The starting design is an antibody Fv whose heavy chain (HC) and light chain (LC) both rest on the multifunctional methyltransferase subunit Trm112 from Pezizomycotina. Its structures, and every effect on binding described here, are computed estimates rather than measurements.

Target: MKLLTLNFLTCAVKTCKSSSDSFPLHPKDAELASDDVEVNPELLVNLLPRLDWKALKTTSAEVFLPSCIYPLGFPQLPDSPPTIEQLQSDDKLLKDLHSLLMETNLMEGKLVCGVCGHEYAVREGIPNFLLPSHLV

Starting design: VH: QVQLVESGGGVAQPGRSLRLSCAASGFTINDYAMHWVRQAPGKGLEWVAGIRRKSNKTYYTDSVKGRFTISRDNSRSTLYLDINSLRAEDTAVYYCARDGLYSYSSDDYLWGLGTLVTVSS VL: DIQVTQSPSSLSAFVGDRVTITCRASQGIGPEVNWYQQKPGRAPKLLISSFFYPARGVPSRFTASGSGTHFTLTISSLQPEDFATYYCQQLLGDVYAAFGGGTKVDIK

The two are predicted to dock like this:
């Protein structure tokens, strides 16, 4: 599962659907892997306006702080999302963002809702979002 | 040129077995996740099976588990689908597909033309 | 298995109309949804890849959006060549996939 995917996931528990705090899901006990993906600047430009930047900073910090071995070149994201011009003029920024968004994979661990505490398992890079029927 | 060519389709009776082949050219088949997708006449697309890149891990839709086996022969650049215990509902065009794990471009997403399997008694 | 529900199953519209096709997954999946166009007797053609990225050569009238379990394909101004069936494909992890039931678009 790409770390980027967390930027688009909310808790599926029925009582959480109305709460803004059900996003993002929080990674815990995360084991990361790198994937070698060719840089596509146009993809990153298209993706930027769709990101929740605050959630990205939060989730990247949560996977990053426990493990210094894979700080994928991003010890700290800027407070505001970069502009298209910044991406086009700063090769290091482009590569660092690409590494974080496209090359960082959550292979093992769990995704935890900040509201209800429900834990969604991740095994072999595959998240399990199935819920018992009483919670849907 | 990058290409996928399916073969091994045909008419078979229920309960028989069939092997579909997908010959890959112009790329290293082990570097990509590979899939079989089928389409029954006049119906929608159904993902059937997948094999992970650089791995022997395989995945199946529930309706084919235990009957279908996806496999890859890297030395022959060929993907297989072994279909056992054929059923009438297995009648479909079977497509071989390469997942575009790199760059997310249309050039990386590759489909064959399909091979028809007809199961009739 | 992941269940993917696509709506509508068919529609008819005039050239120039705005068309919206909806895909809903049984699980929260994020933006790892592909969109395909299929014309009769042909293999599917990728329109929009994961993370709402249009494939090379796809006209700008095709856009995708969504979050959580709910995703859309929009054709901003329907053209005569857009007569086809459209499929969403949900990805989960690197290899597992499921298709929506398809949406047949007829142009009046």
């Amino acid at each position: 599962m790409k770390l980027l995917t967390l930027n688009f996931l909310t808790c599926a528990v029925k009582t959480c659907k109305s709460s803004s705090d059900s996003f993002p899901l929080h990674p815990k006990d995360a084991e990361l892997a790198s994937d070698d993906v060719e840089v596509n600047p146009e993809l990153l430009v298209n993706l930027l306006p769709r990101l929740d930047w605050k959630a990205l900073k939060t989730t990247s910090a949560e996977v990053f702080l426990p493990s210094c071995i894979y700080p994928l070149g991003f010890p700290q994201l800027p407070d505001s999302p970069p502009t298209i011009e910044q991406l086009q003029s700063d090769d290091k920024l482009l590569k660092d963002l690409h590494s974080l968004l496209m090359e960082t994979n959550l292979m093992e661990g769990k995704l935890v809702c900040g509201v209800c505490g429900h834990e969604y398992a991740v095994r072999e890079g595959i998240p399990n979002f199935l819920l018992p029927s009483h919670l849907v | 040129q990058v290409q996928l060519v399916e073969s091994g389709g045909g008419v078979a009776q229920p309960g028989r077995s069939l092997r579909l082949s997908c010959a890959a050219s112009g790329f290293t088949i082990n570097d990509y996740a590979m899939h079989w997708v089928r389409q029954a006449p006049g119906k929608g697309l159904e993902w059937v099976a997948g094999i992970r890149r650089k791995s022997n891990k395989t995945y199946y839709t529930d309706s084919v588990k235990g009957r279908f086996t996806i496999s890859r022969d890297n030395s022959r650049s060929t993907l297989y689908l072994d279909i056992n215990s054929l059923r009438a509902e297995d009648t479909a065009v079977y497509y071989c597909a390469r997942d575009g794990l790199y760059s997310y471009s249309s050039d990386d997403y590759l489909w064959g033309l399909g091979t028809l399997v007809t199961v009739s008694s | 298995d992941i269940q993917v529900t696509q709506s509508p199953s068919s529609l008819s519209a005039f050239v120039g109309d705005r068309v919206t096709i909806t895909c809903r997954a049984s699980q929260g999946i994020g933006p790892e949804v592909n969109w395909y166009q299929q014309k009769p007797g042909r293999a599917p053609k990728l329109l929009i890849s994961s993370f709402f990225y249009p494939a090379r050569g796809v006209p700008s009238r095709f856009t995708a959006s969504g979050s959580g379990t709910h995703f859309t394909l929009t054709i901003s101004s329907l053209q005569p060549e857009d007569f086809a069936t459209y499929y969403c494909q949900q990805l989960l992890g690197d290899v597992y996939a499921a298709f929506g039931g398809g949406t047949k678009v007829d142009i009046k």

Numbering runs sequentially along each chain, and residues without HC or LC belong to the target. In CDR-H2, HC Arg53 and HC Lys57 form salt bridges with Asp35 and Glu124. In CDR-H3, HC Tyr104 lies against Lys2, Leu43 and Met102. CDR-L1 spans Thr5, Phe8 and Phe129, CDR-L2 meets the helical face around Leu43 and Arg50, and CDR-L3 covers Ile126 and Pro127. Each candidate is built on, and compared with, the best design so far, called the template.

The first candidate pairs LC F52I with LC Y53G and likely loses heavily to the template. LC Phe52 originally sits against Phe8 and Arg50, while LC Tyr53 hydrogen-bonds to Asn40 and covers Glu42 and Leu43. With both rings gone, no reliable binding mode emerges.

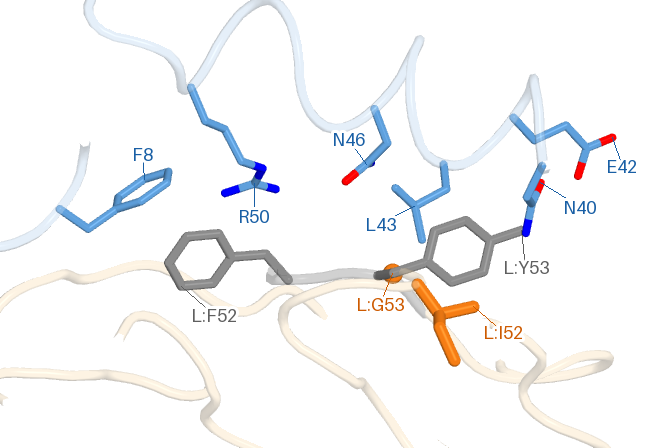
LC Y53G and LC F52I overlaid on the template's pose near Phe8, Leu43 and Arg50, with old side chains gray, new ones orange and target residues blue. Throughout, dashed lines are the polar contacts of just the one model drawn; the text counts only contacts that most of the models share.

With LC F52V alone in place, predicted binding is far weaker, and the Fv again cannot be placed with confidence. Valine, like isoleucine, is branched near the backbone and probably cannot replace a flat ring between Phe8 and Arg50.

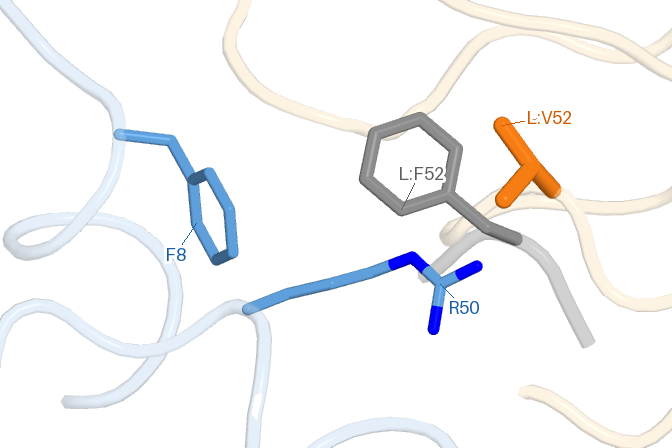
LC F52V with Phe8 and Arg50.

Owing to LC G28H, the modelled complex strengthens. Glycine only grazes Leu9 and Phe129, whereas histidine hydrogen-bonds to the Thr10 backbone and nestles against Ala12 and Phe129, apparently filling unused space. Elsewhere, HC Arg53 gains a bond to the Asp36 backbone and LC Glu32 loses its bond to Thr5. This candidate becomes the template.

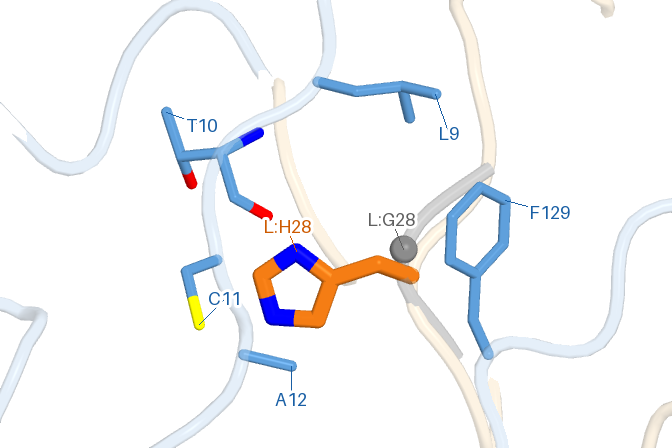
LC G28H with Thr10, Ala12 and Phe129.

LC Y53R sharply weakens the predicted interaction. In this template, the tyrosine hydrogen-bonds to Glu42 and lies along Glu42, Leu43 and Asn46. Arginine might seem a natural partner for the glutamate, yet no dependable pose results, suggesting that nonpolar coverage matters more here than charge.

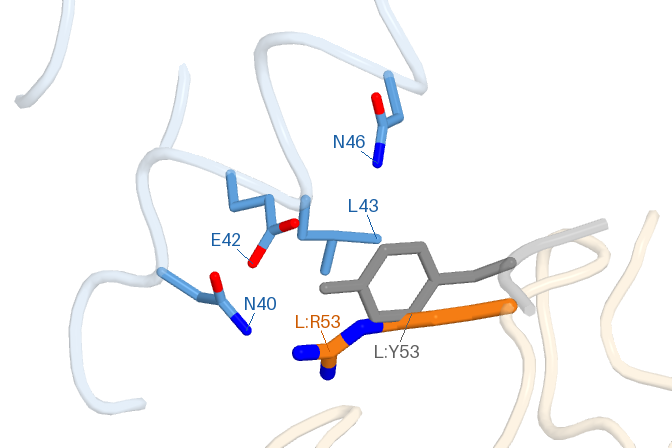
LC Y53R with Glu42, Leu43 and Asn46.

Once HC Y104P is introduced, the Fv is expected to be a weaker binder. Proline gives up tyrosine's contacts with Lys2, Leu43 and Met102 and merely brushes Asn40. Neighbouring HC Ser103 loses its backbone bond to Asn40, perhaps because proline constrains the loop.

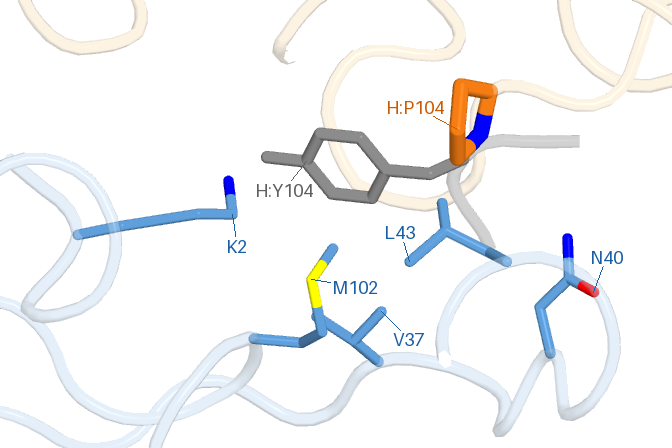
HC Y104P with Lys2, Asn40, Leu43 and Met102.

Combining HC S103G with LC G30K greatly reduces predicted affinity. The lysine adds packing on Thr5 and Leu9, but the glycine keeps neither serine's contact with Glu38 nor its bond to Asn40. A looser CDR-H3 or a crowded CDR-L1 could be responsible; the pair cannot tell us which.

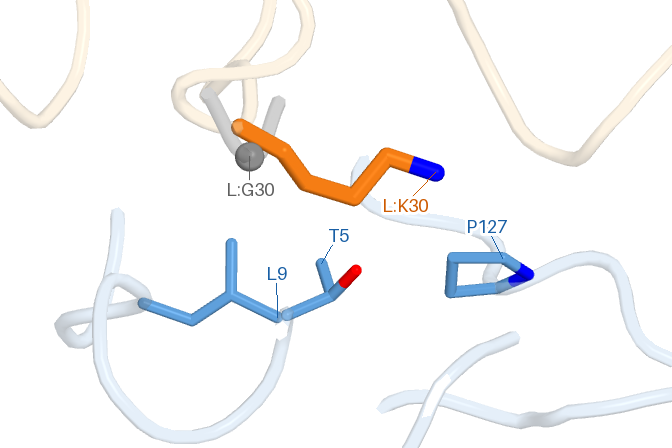
LC G30K with Thr5, Leu9 and Pro127.

Against the template, LC Q27W likely loses by a wide margin. Glutamine hydrogen-bonds to the Phe129 backbone and touches Phe129 and Leu130. The Fv now docks differently, with tryptophan on Leu43 and Asn46, so these new contacts come at the expense of the original arrangement.

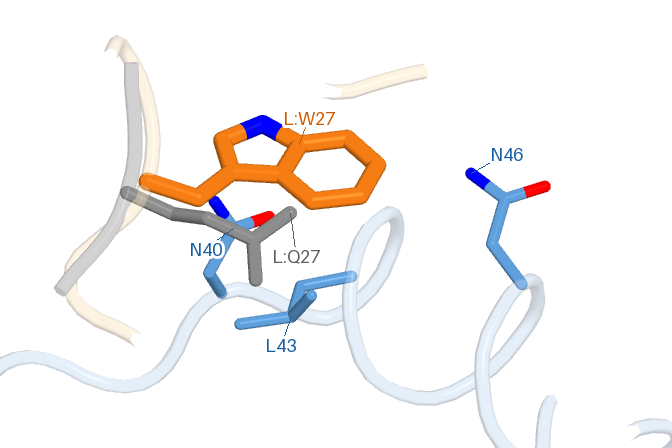
LC Q27W with Asn40, Leu43 and Asn46, the template overlaid on the new pose.

With LC I29V and LC Y53K together, computed binding is much weaker and the pose is uncertain. LC Ile29 has only glanced off Phe8 and Leu9. The lysine is the likelier culprit, given arginine's effect at that position, although it is not tested alone.

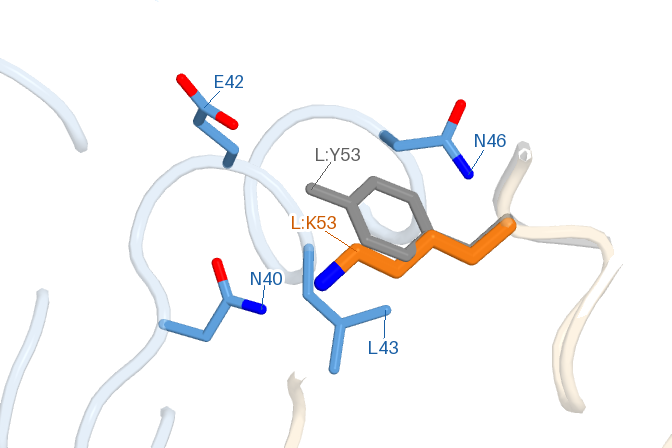
LC Y53K overlaid on the template's pose near Glu42, Leu43 and Asn46.

Owing to LC H28S and LC G93S, the predicted complex weakens. LC Ser28 loses histidine's hold on Thr10 and Ala12 and only skims Leu9 and Phe129, much as glycine does. LC position 93 stays marginal, shifting from Gly125 and Pro127 to Ile126. Losing histidine plausibly explains the decline.

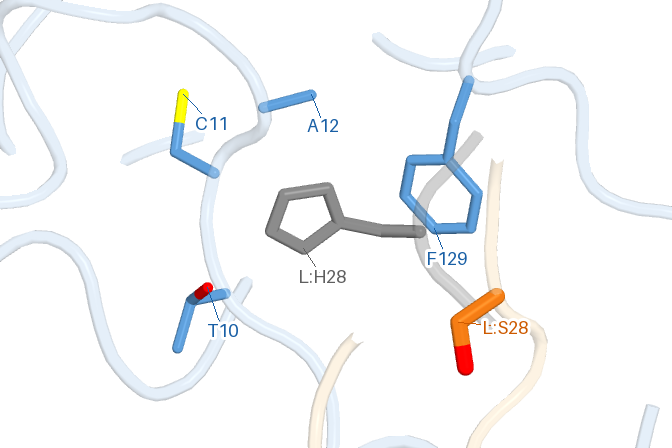
LC H28S with Thr10, Ala12 and Phe129.

HC Y104W weakens the modelled interaction. Tryptophan meets Lys2, Leu43 and Met102 just as tyrosine does, but hydrogen bonds vanish between HC Arg53 and Asp36 and between LC Tyr53 and Glu42. The larger ring may nudge both chains out of position.

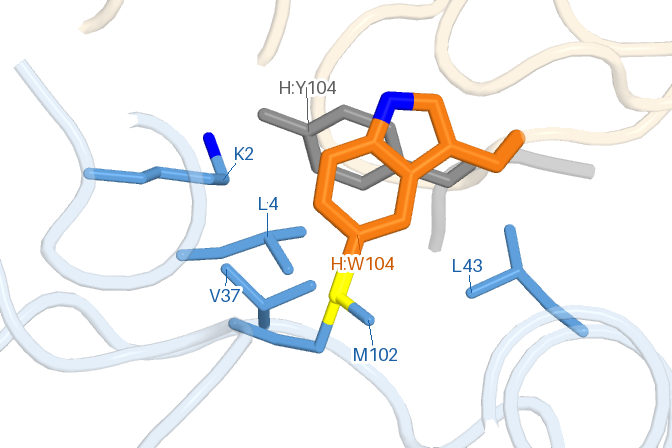
HC Y104W with Lys2, Leu43 and Met102.

Once HC S103N is introduced, the Fv is predicted to bind neither more tightly nor more weakly. Asparagine drops the Glu38 contact but retains the bond to Asn40, which uses the binder's backbone and so needs no serine side chain. The template stays unchanged.

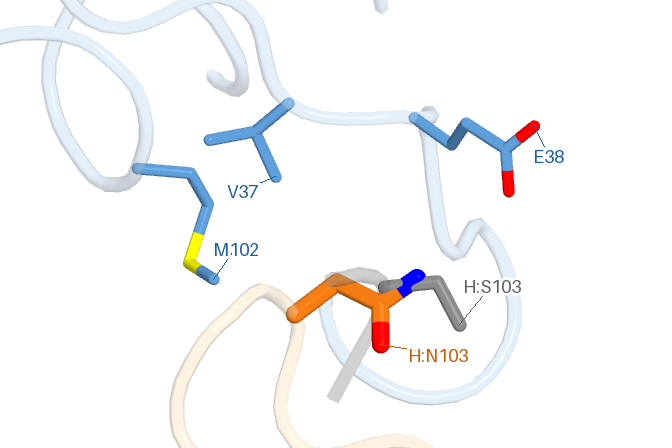
HC S103N with Val37, Glu38 and Met102.

The HC S103T and LC Y53P pair severely reduces expected affinity, leaving no trustworthy pose. Threonine is a mild change, whereas proline removes the ring covering Leu43 and restricts the CDR-L2 backbone. That makes proline the likelier cause, though this pair cannot prove it.

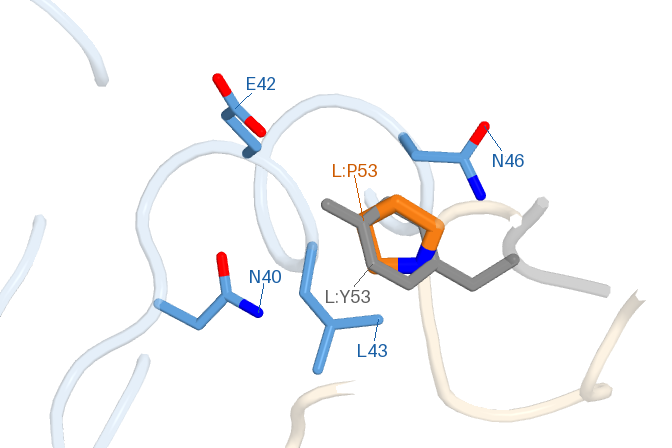
LC Y53P overlaid on the template's pose near Glu42, Leu43 and Asn46.

Against the template, HC L101F with LC Y53L likely wins on binding. The direct contacts explain little: HC position 101 trades a faint touch on Val37 for one on Lys2, and LC Leu53 gives up the Glu42 bond and only grazes Leu43 and Asn46. Elsewhere, HC Tyr102 gains a backbone bond to Lys2 and LC Glu32 regains Thr5, while HC Ser103 releases Asn40. The interface seems to resettle. Neither mutation can take sole credit, and both enter the template.

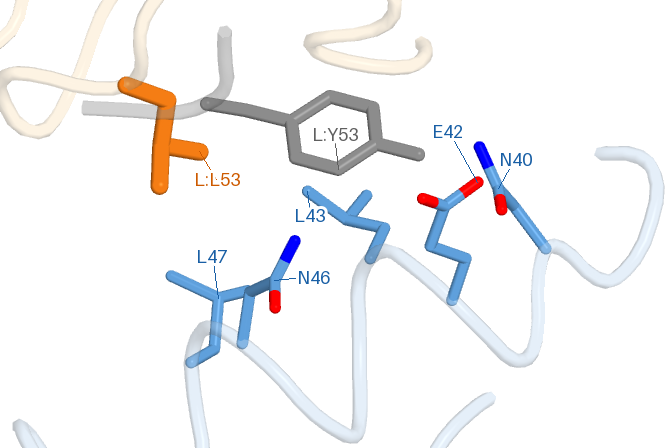
LC Y53L with Glu42, Leu43, Asn46 and Leu47.

With HC Y59L and LC E32K in place, predicted binding is far weaker. Leucine still reaches Ile126, as tyrosine does, but lysine loses glutamate's hydrogen bond and close fit to Thr5. LC Leu92 also slips off Pro127. The charge reversal is a reasonable suspect, though it is not isolated.

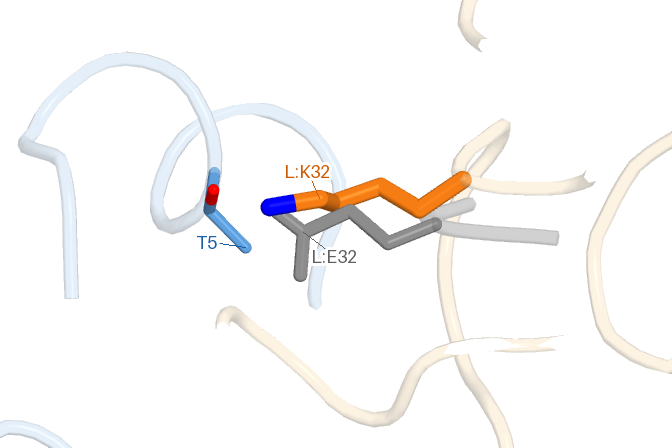
LC E32K with Thr5.

After HC R52K, the modelled complex holds about as well as before. Arginine's bond to the Glu124 backbone disappears and lysine finds no lasting partner, while LC Leu53 settles onto Leu47 and Arg50. That bond appears dispensable or compensated, and the template keeps arginine.

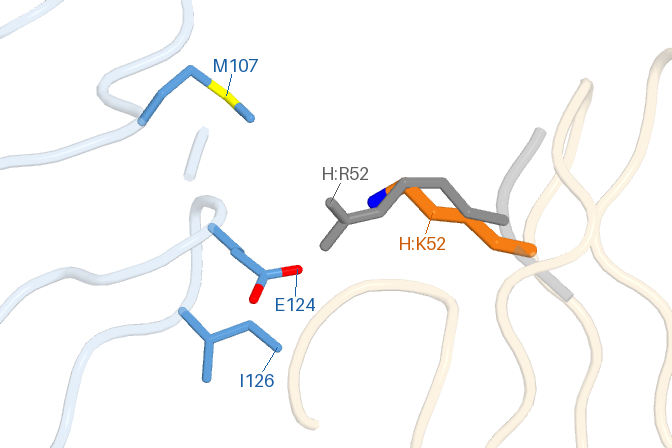
HC R52K with Met107, Glu124 and Ile126.

HC Y59D weakens the predicted interaction. Tyrosine covers Ile126, whereas aspartate makes no consistent contact. A short, charged side chain is presumably a poor match for this nonpolar spot, especially near the acidic Glu124.

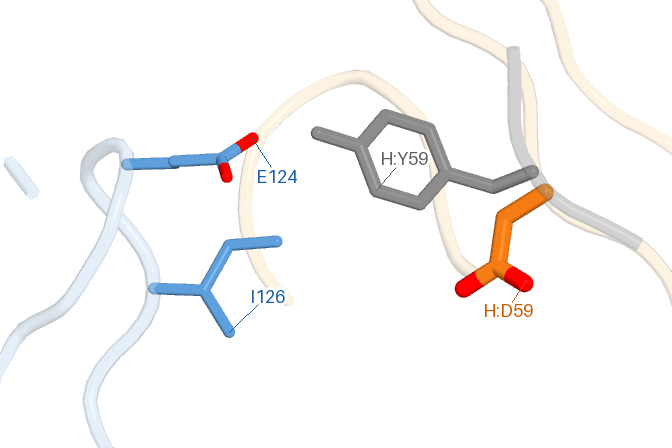
HC Y59D with Glu124 and Ile126.

Once HC Y104L is introduced, the Fv becomes a tighter binder in the prediction. Tyrosine here contacts Lys2, Leu4, Leu43 and Met102 and hydrogen-bonds to Thr5; leucine instead rests on Glu42 and Asn46. HC Tyr102 swaps its backbone bond to Lys2 for packing, HC Phe101 settles on Val37, and HC Lys54 bonds to the Asp36 backbone, although LC Phe51 loses a bond to Arg50. Leucine may let the loop reseat without tryptophan's bulk or proline's rigidity. The mutation is kept.

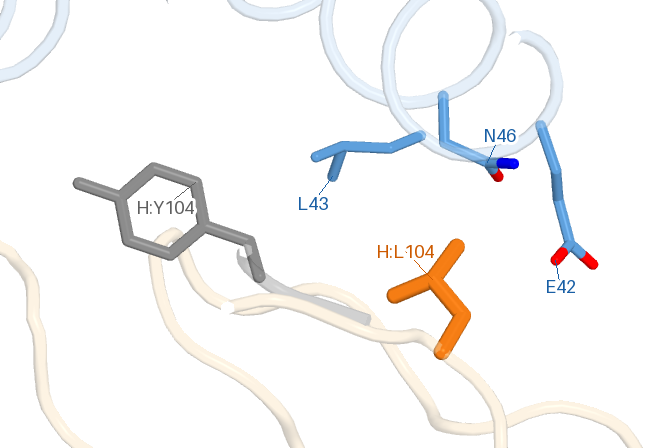
HC Y104L with Glu42, Leu43 and Asn46, the template overlaid on the new pose.

The best design overall carries LC G28H, LC Y53L, HC L101F and HC Y104L. It is predicted to bind far better than the start, with a confidently modelled interface.

Final design: VH: QVQLVESGGGVAQPGRSLRLSCAASGFTINDYAMHWVRQAPGKGLEWVAGIRRKSNKTYYTDSVKGRFTISRDNSRSTLYLDINSLRAEDTAVYYCARDGFYSLSSDDYLWGLGTLVTVSS VL: DIQVTQSPSSLSAFVGDRVTITCRASQHIGPEVNWYQQKPGRAPKLLISSFFLPARGVPSRFTASGSGTHFTLTISSLQPEDFATYYCQQLLGDVYAAFGGGTKVDIK

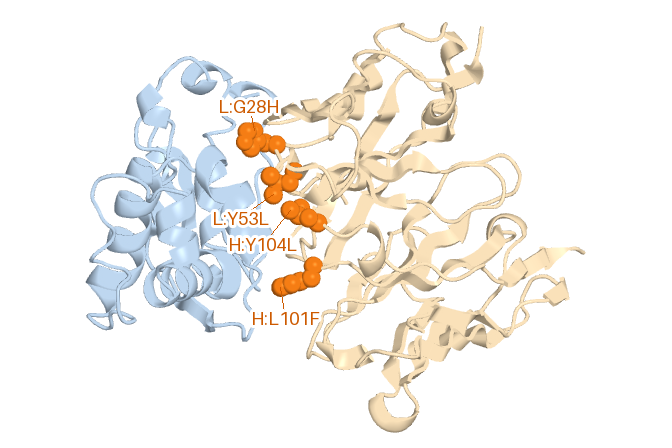
The final complex, with the target pale blue, the binder pale orange and the mutated side chains as orange spheres.

For this target, the predictions favor a light chain anchored by LC Gln27 at the Phe129 backbone, LC His28 at Thr10 and Ala12, and probably LC Glu32 at Thr5. They favor an aromatic ring at LC position 52, although only its backbone bond to Arg50 stands out in the final model, and an uncharged, hydrophobic side chain at LC position 53, where leucine ends up along Asn46, Leu47 and Arg50.

In the heavy chain, they favor nonpolar coverage of Ile126 by HC Tyr59, and a CDR-H3 with HC Phe101 and HC Tyr102 around Lys2 and a moderately sized leucine at HC position 104. Salt bridges from HC Arg53 to Asp35, HC Lys57 to Glu124, LC Arg56 to Glu42 and LC Asp94 to Lys2 complete the modelled interface, though none is probed by mutation.

The predictions discourage valine or isoleucine at LC position 52, positive charge, glycine or proline at LC position 53, tryptophan at LC position 27, aspartate at HC position 59, and proline or tryptophan at HC position 104, with some of these seen only in paired mutations.